The target was a phage tail terminator family protein from Eubacteriales, possibly represented here by a single domain. Its site combined a helical face, an adjoining stretch of strand and nearby loops. The binder was a helical miniprotein of 94 residues.

Target sequence: MTTSAQILEQLNRLLADAHGECFFYIGRCPAQFQRPCFLIEFISEEQQPATRVSVKKTSQFAVTYYGTLDDYAASDTEELLAVQDQMQSLFASGYLRLQDRALPVQLGKGERGEDWVKLDLTFDYFDDRPLPKDGGGPAEKMQEIHTNLSY

Starting binder: SSFKNELKRLLKNTFGKSEEGRRTVNKVQSLIDKADISDSKYKEIVRLLKEGEYFPSMNELRAAIQKSLGEKYKEEIIEVFKEANKMTMKQLLQ

Structure prediction before any mutation:
Amino acid sequence: MTTSAQILEQLNRLLADAHGECFFYIGRCPAQFQRPCFLIEFISEEQQPATRVSVKKTSQFAVTYYGTLDDYAASDTEELLAVQDQMQSLFASGYLRLQDRALPVQLGKGERGEDWVKLDLTFDYFDDRPLPKDGGGPAEKMQEIHTNLSY
Amino acid sequence: SSFKNELKRLLKNTFGKSEEGRRTVNKVQSLIDKADISDSKYKEIVRLLKEGEYFPSMNELRAAIQKSLGEKYKEEIIEVFKEANKMTMKQLLQ
């Protein structure tokens, strides 16, 4: 079973490996955050039944880079564009590799402000259906069937 | 020095509950020892870590170390905090 926490951890790991000089925040930046940094956000997740034993998940995340400030509270345009290109290149394969599978990723259009660039990420994938917690009816206790073959 | 001991106590109390936190604190202490900084630099680090309304995060620790040690130790600071960036995220998600 793939969780949004696992996706966040891998996004952080991928970015930290590539940008070890930056600070990292998850969820929100504090009022006096350190620069340059990445902010990694979970936005939403939708789940729909797919089969008897699987669900389709659509999970949305955002990665924002906040650049070093100049005297006008803006970042160097070349710095922002370089990081935008680097963030996009991290997903050039079209997927995010987790420990035991690869998730296809769709990149949103990039957004830019005076001191930031942002990349939206959408993950659309199938996952195992959880078993009922209360033990359910006998039919709902049938063995889990793995339909996900990512070799 | 009194500020060296105060910093050691502050780091243990703030980050010492987890194995990953203890490992990072040990690496930070080793780096500061190698840098052989003055007592006034220890005082500056302690002051920076105590300015907030709550206990400092790993990001605040890294910022204080960077400000006090300067560019000479930039790469060593990055290496010391490389795993702490991943550990902080892991702790928040548990």

All structures and effects described here were computed, and none was measured.

At the start, the binder's fourth helix lay against the target's strand residues Phe23 to Tyr25 and the loop from Gly20 to Cys22. Its fifth helix ran from that loop along the target's helical face, between Asp17 and Ala5. Each mutant was made from, and compared with, the reference, meaning the best design up to that point.

## Mutant I78A

Binder Ile78, in the fifth helix, packed against target Gly20 and Glu21. I78A brought a large predicted loss, and the starting design remained the reference. No reliable complex was modelled, perhaps because a methyl group could not fill the space beside the loop.

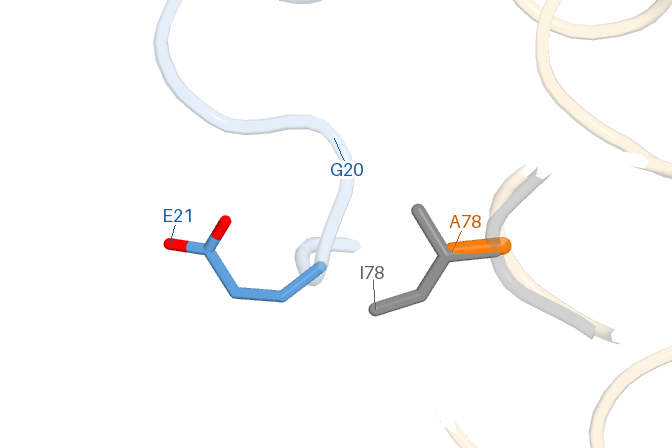
I78A overlaid on the earlier pose near target Gly20 and Glu21, with the old side chain gray, the new one orange and target residues blue. These views use one predicted model apiece and draw its polar contacts as dashes; the discussion ignores those that don't recur across predictions.

## Mutant R22K/L61I

Neither Arg22, in the binder's second helix, nor Leu61, in its fourth, had a persistent target contact. With R22K and L61I together, predicted affinity rose sharply, and this mutant became the reference.

The new residues also stayed off the target, but the pose shifted. Binder Asn85 gained a hydrogen bond to target Asn12, and binder Lys90 packed against target Glu9. Binder Arg62 lost its bonds to the target backbone at Glu21 and Cys22, while binder Glu83 approached the like-charged target Asp17. The effect was presumably indirect and could not be assigned to either mutation.

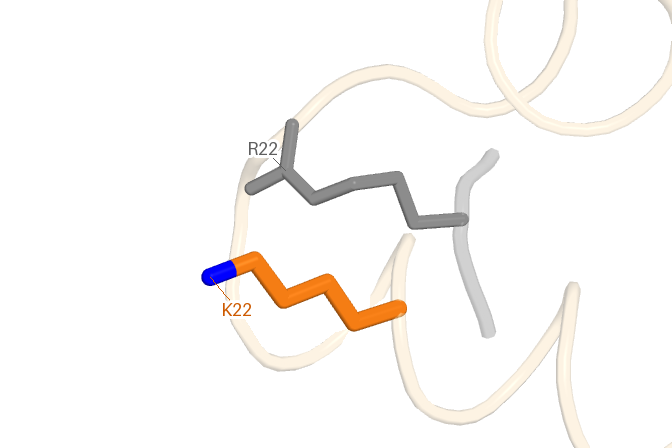
R22K, with no target residue near enough to be drawn.

## Mutant K86M/M89K

In the fifth helix, binder Lys86 lay against target Arg13 and formed a salt bridge with Asp17, while binder Met89 contacted target Asn12 and Ile26. K86M with M89K was computed to be strongly unfavorable and gave no dependable pose. Placing a charge against Ile26 may have been costly, as may removing the polar partner of Asp17.

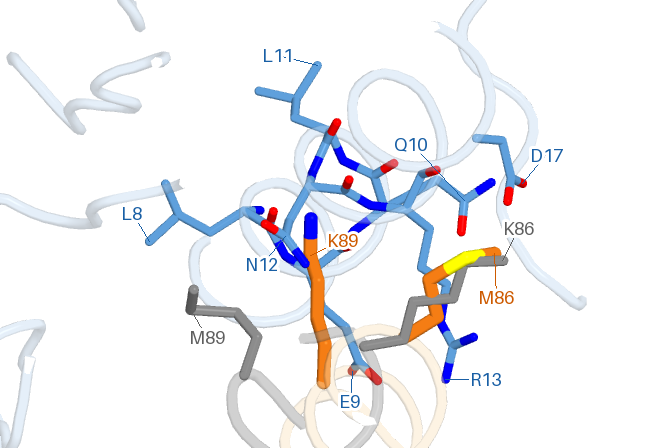
K86M and M89K on the earlier pose, with target Leu8 to Arg13 and Asp17.

## Mutant L92A

Binder Leu92, near the end of the fifth helix, rested on target Leu149. L92A was predicted to destabilize the complex greatly. Ala92 made no lasting contact and the binder moved, losing the packing of Met89 against target Asn12. Alanine was probably too short to provide a hydrophobic anchor.

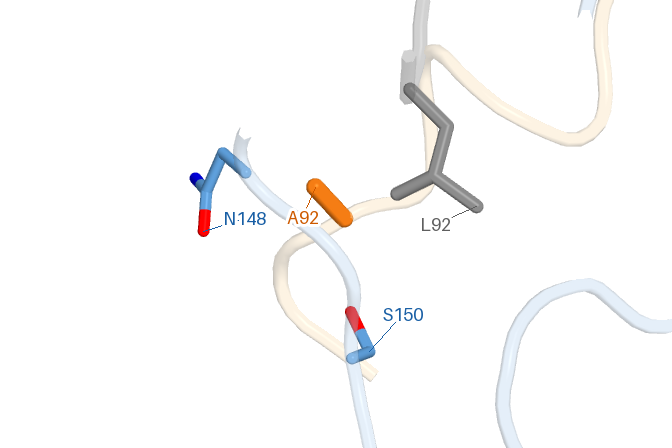
L92A near target Asn148 and Ser150, with the old binder laid onto the new pose.

## Mutant I78W

I78W replaced the binder isoleucine that met target Gly20 and Glu21. Predicted affinity fell steeply, and no convincing pose emerged. Since alanine had also fared poorly, the position seemed to require a particular size and shape, which the bulky indole did not offer.

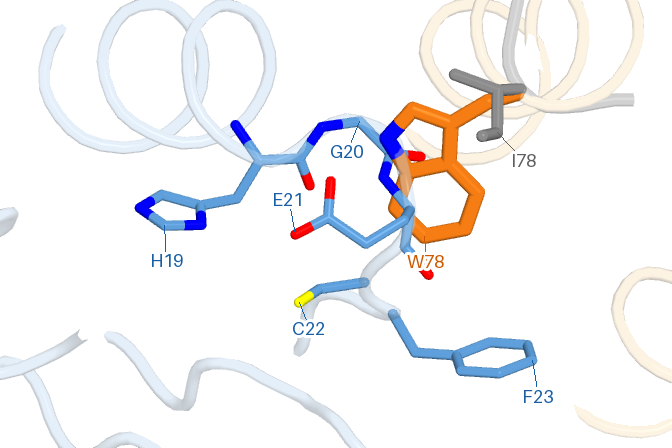
I78W on the earlier pose, beside target His19 to Phe23.

## Mutant K82I

Binder Lys82, in the fifth helix, lay against target Asp17. K82I produced a large predicted loss, leaving the binding mode unresolved. A branched hydrocarbon was plausibly a poorer neighbor for the carboxylate than a flexible, positively charged chain.

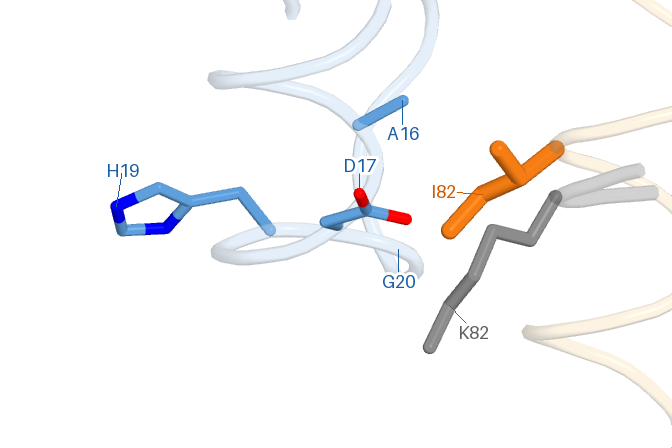
K82I on the earlier pose, with target Ala16, Asp17, His19 and Gly20.

## Mutant R62G/I78K

Binder Arg62, in the fourth helix, hydrogen-bonded to the backbone of target Gly20 and packed against Phe23, while binder Ile78 touched target Gly20 and Glu21. R62G with I78K was computed to be highly unfavorable.

In a shifted pose, Gly62 lost contact, although Lys78 bonded to the target's Glu21 backbone and lay along Glu21 to Phe23. Binder Asn59 exchanged its backbone partner, target Phe24, for Ile26, and both it and Ala63 left target Phe23. The new contacts apparently did not compensate, though either mutation could have been responsible.

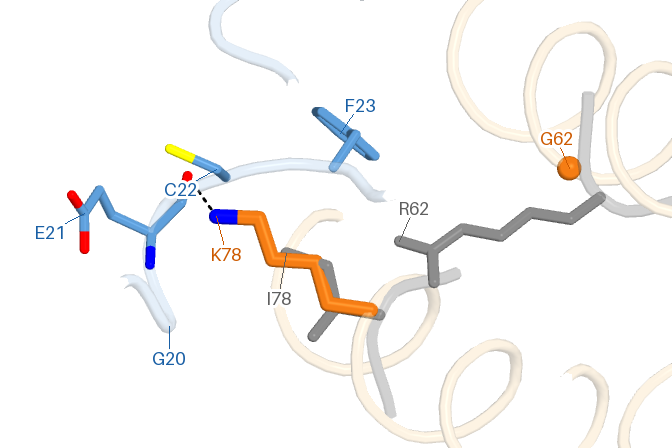
R62G and I78K near target Gly20 to Phe23, with the old binder laid onto the new pose.

## Mutant N59V/L92I

Binder Asn59, in the fourth helix, packed against target Phe23 and Tyr25 and hydrogen-bonded to the Phe24 backbone. Binder Leu92 touched target Leu149. N59V and L92I together lowered predicted affinity greatly, with no reliable pose. Valine cannot make that side-chain hydrogen bond, but the altered branching at position 92 may also have mattered.

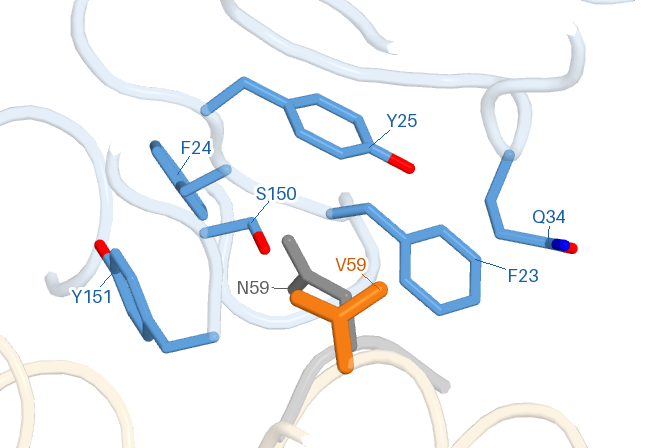
N59V with target Phe23 to Tyr25, Gln34, Ser150 and Tyr151.

## Mutant K82H

K82H exchanged the binder lysine beside target Asp17 for histidine. The mutation was predicted to destabilize the complex, though less than isoleucine had. His82 packed against target Ala16 and Asp17 and hydrogen-bonded to the latter, while binder Lys86 lost its salt bridge to that aspartate. New packing on target Tyr151 also appeared. Histidine, usually neutral, may have complemented the acid less well than lysine.

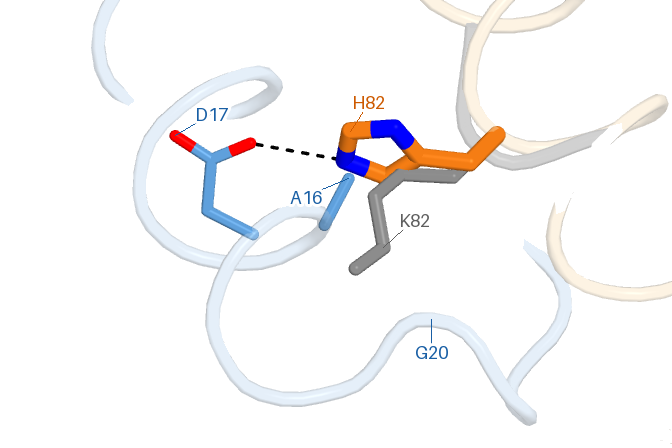
K82H with target Ala16, Asp17 and Gly20.

## Mutant L92Y

L92Y put an aromatic ring in place of the binder leucine that contacted target Leu149. The result was a predicted loss, milder than with alanine. Tyr92 packed against target Ile26, but the pose shifted and binder Met89 again left target Asn12. The ring seemed to retain some hydrophobic anchoring while fitting less well than leucine.

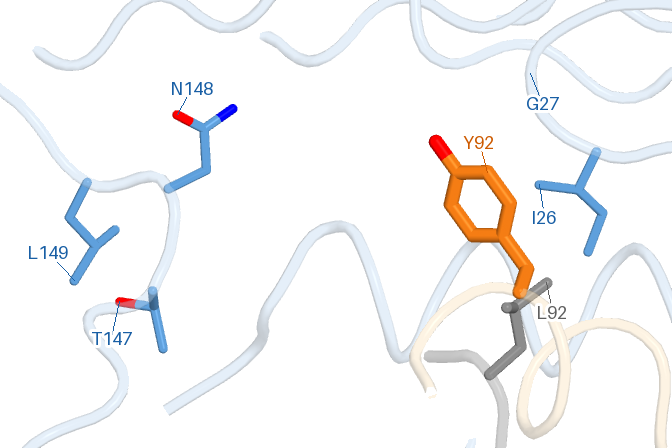
L92Y with target Ile26, Gly27 and Thr147 to Leu149.

## Mutant F55A/E60N

Binder Phe55 and Glu60, both in the fourth helix, had no consistent contact with the target. F55A with E60N was computed to be very unfavorable, and no trustworthy complex was obtained. Direct contacts did not explain this; the binder's own packing or helix stability may have suffered.

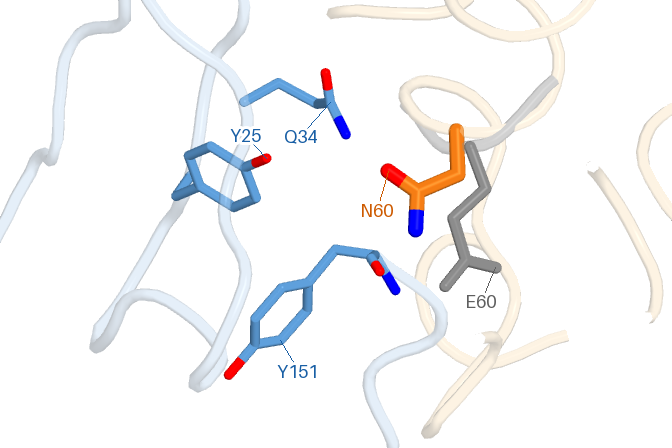
E60N on the earlier pose, with target Tyr25, Gln34 and Tyr151.

## Mutant N59R/M89V

Binder Asn59 engaged the target strand from Phe23 to Tyr25, and binder Met89 reached target Asn12 and Ile26. Combining N59R and M89V caused a large predicted loss and left the pose uncertain. Arginine may have been too long for the strand contact, or valine too short to reach Ile26.

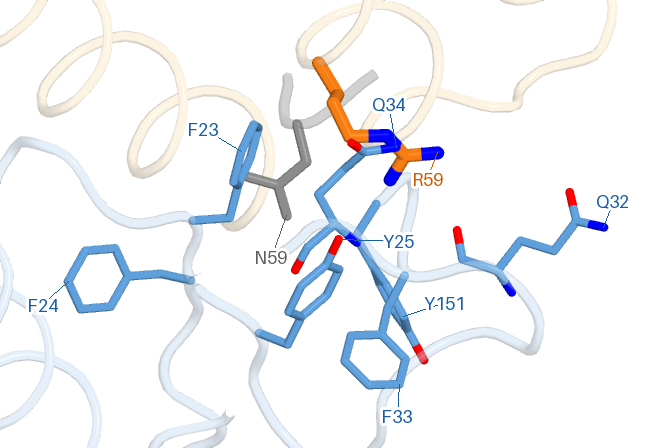
N59R on the earlier pose, with target Phe23 to Tyr25, Gln32 to Gln34 and Tyr151.

## Mutant N59H

N59H altered only the binder asparagine that bonded to the backbone of target Phe24. Predicted affinity dropped sharply, and no dependable pose was found. Histidine can form hydrogen bonds, so polarity alone seemed insufficient. The compact amide probably suited a backbone flanked by the rings of target Phe23 and Tyr25.

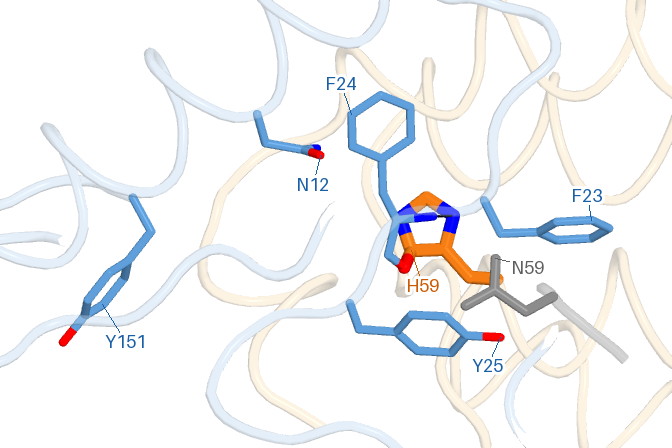
N59H with target Asn12, Phe23 to Tyr25 and Tyr151.

## Mutant K86R/L93R

Binder Lys86 contacted target Arg13 and paired with Asp17, while binder Leu93, at the tip of the fifth helix, packed against target Leu8 and Glu9. K86R with L93R was predicted to destabilize the complex severely.

Arg86 preserved the salt bridge and added a backbone hydrogen bond to target Arg13, whereas Arg93 made no steady contact and the pose moved. Lost hydrophobic packing at position 93 was the likelier cause, although it was not tested alone.

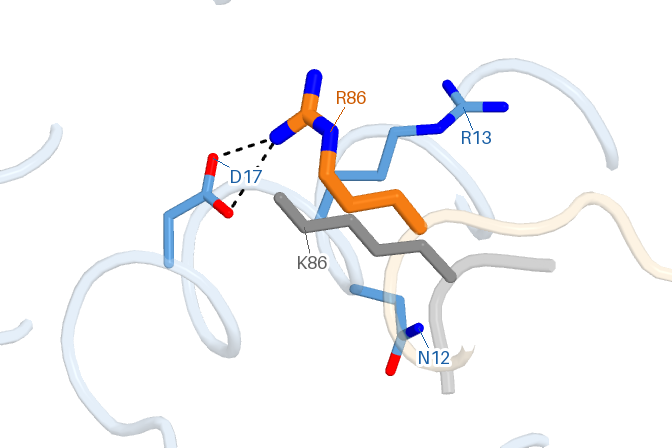
K86R with target Asn12, Arg13 and Asp17.

## Mutant K86Y

K86Y replaced the binder lysine that lay against target Arg13 and formed the salt bridge with Asp17. It gave a predicted gain and was carried into the reference.

Tyr86 kept the Arg13 packing and hydrogen-bonded to Asp17. Elsewhere, binder Met58 formed a backbone-to-backbone bond with target Ser150 and, along with Asn59, packed against target Tyr151. Tyrosine plausibly suited both of its neighbors, offering the arginine an uncharged ring and the aspartate a hydroxyl.

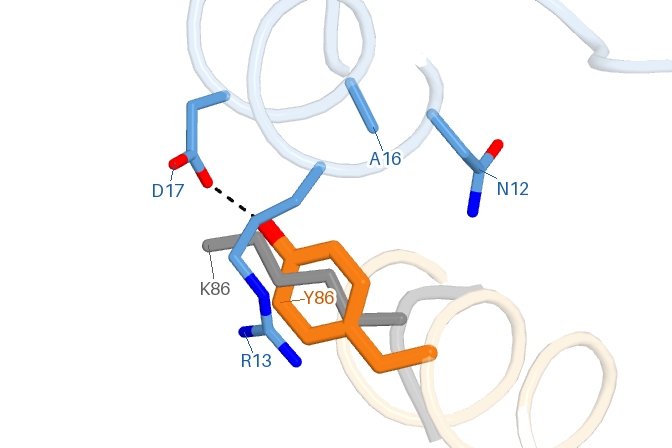
K86Y with target Asn12, Arg13, Ala16 and Asp17.

## Mutant S57G

Binder Ser57, in the fourth helix, now touched Tyr151, the target's last residue. S57G was computed to be favorable, and this mutant became the reference.

Gly57 made no lasting contact, and the binder's Met58 and Asn59 released the target's terminus. In the shifted pose, binder Phe55 packed against target Phe24 and Ile26, and binder Glu53 formed a salt bridge with target Arg28. Glycine's small size or flexibility may have let this segment settle onto the strand.

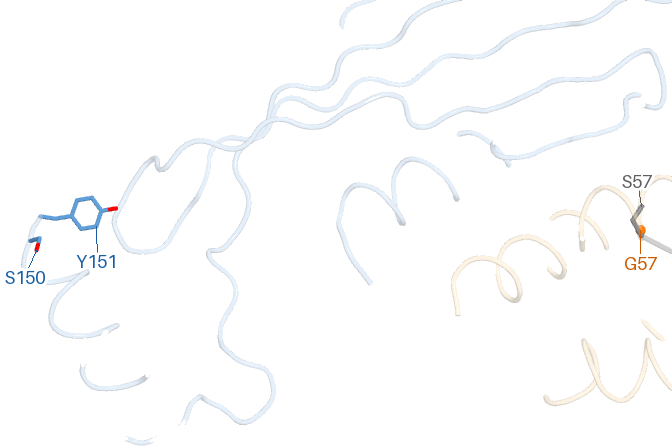
S57G with target Ser150 and Tyr151.

## Mutant G21D

Binder Gly21, in the second helix, had no regular target contact. G21D left predicted affinity essentially unchanged and was not retained. Asp21 also stayed clear of the target. Binder Lys90 moved away from the like-charged target Arg13, without evident benefit.

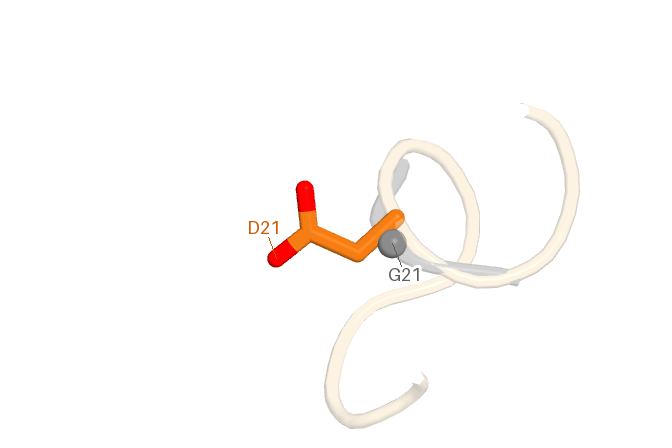
G21D, with no target residue within drawing range.

## The resulting design

The best design carried R22K, S57G, L61I and K86Y. It had a confidently modelled interface and represented a large predicted gain over the start.

Final binder: SSFKNELKRLLKNTFGKSEEGKRTVNKVQSLIDKADISDSKYKEIVRLLKEGEYFPGMNEIRAAIQKSLGEKYKEEIIEVFKEANYMTMKQLLQ

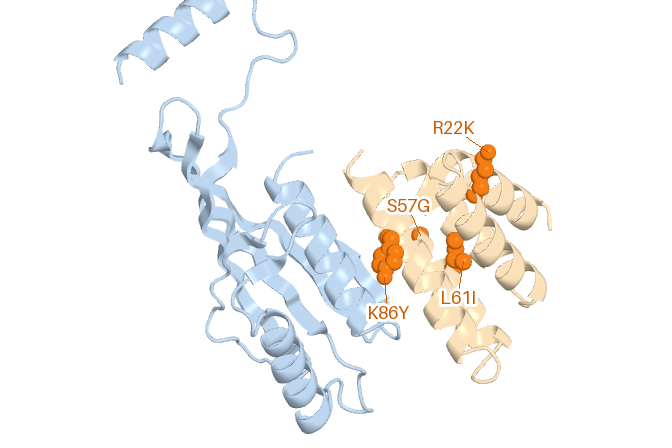
The whole final complex, with the target pale blue, the binder pale orange and side chains that differ from the start as orange spheres.

Along the target strand, the predictions favored a compact amide at binder position 59 for the Phe24 backbone, with Phe55 against Phe24 and Ile26 and Glu53 paired with Arg28. At the target's Gly20 loop, they favored a medium-sized, branched hydrophobe at binder position 78, with Arg62 supplying a hydrogen bond.

On the helical face, the predictions favored binder Lys82 beside target Asp17 and Tyr86 spanning Arg13 and Asp17. Binder Asn85 bonded to target Asn12, while Met89, Leu92 and Leu93 covered the patch around target Ala5, Leu8, Glu9 and Ile26. Away from direct contact, they favored glycine at binder position 57 and the Lys22/Ile61 pair.

The changes to avoid were shrinking or enlarging binder Ile78 or Leu92, replacing Asn59 and giving up the charge of Lys82. Removing Arg62 or Phe55, or placing charges at position 89 or 93, also appeared unfavorable, though that evidence came only from double mutants.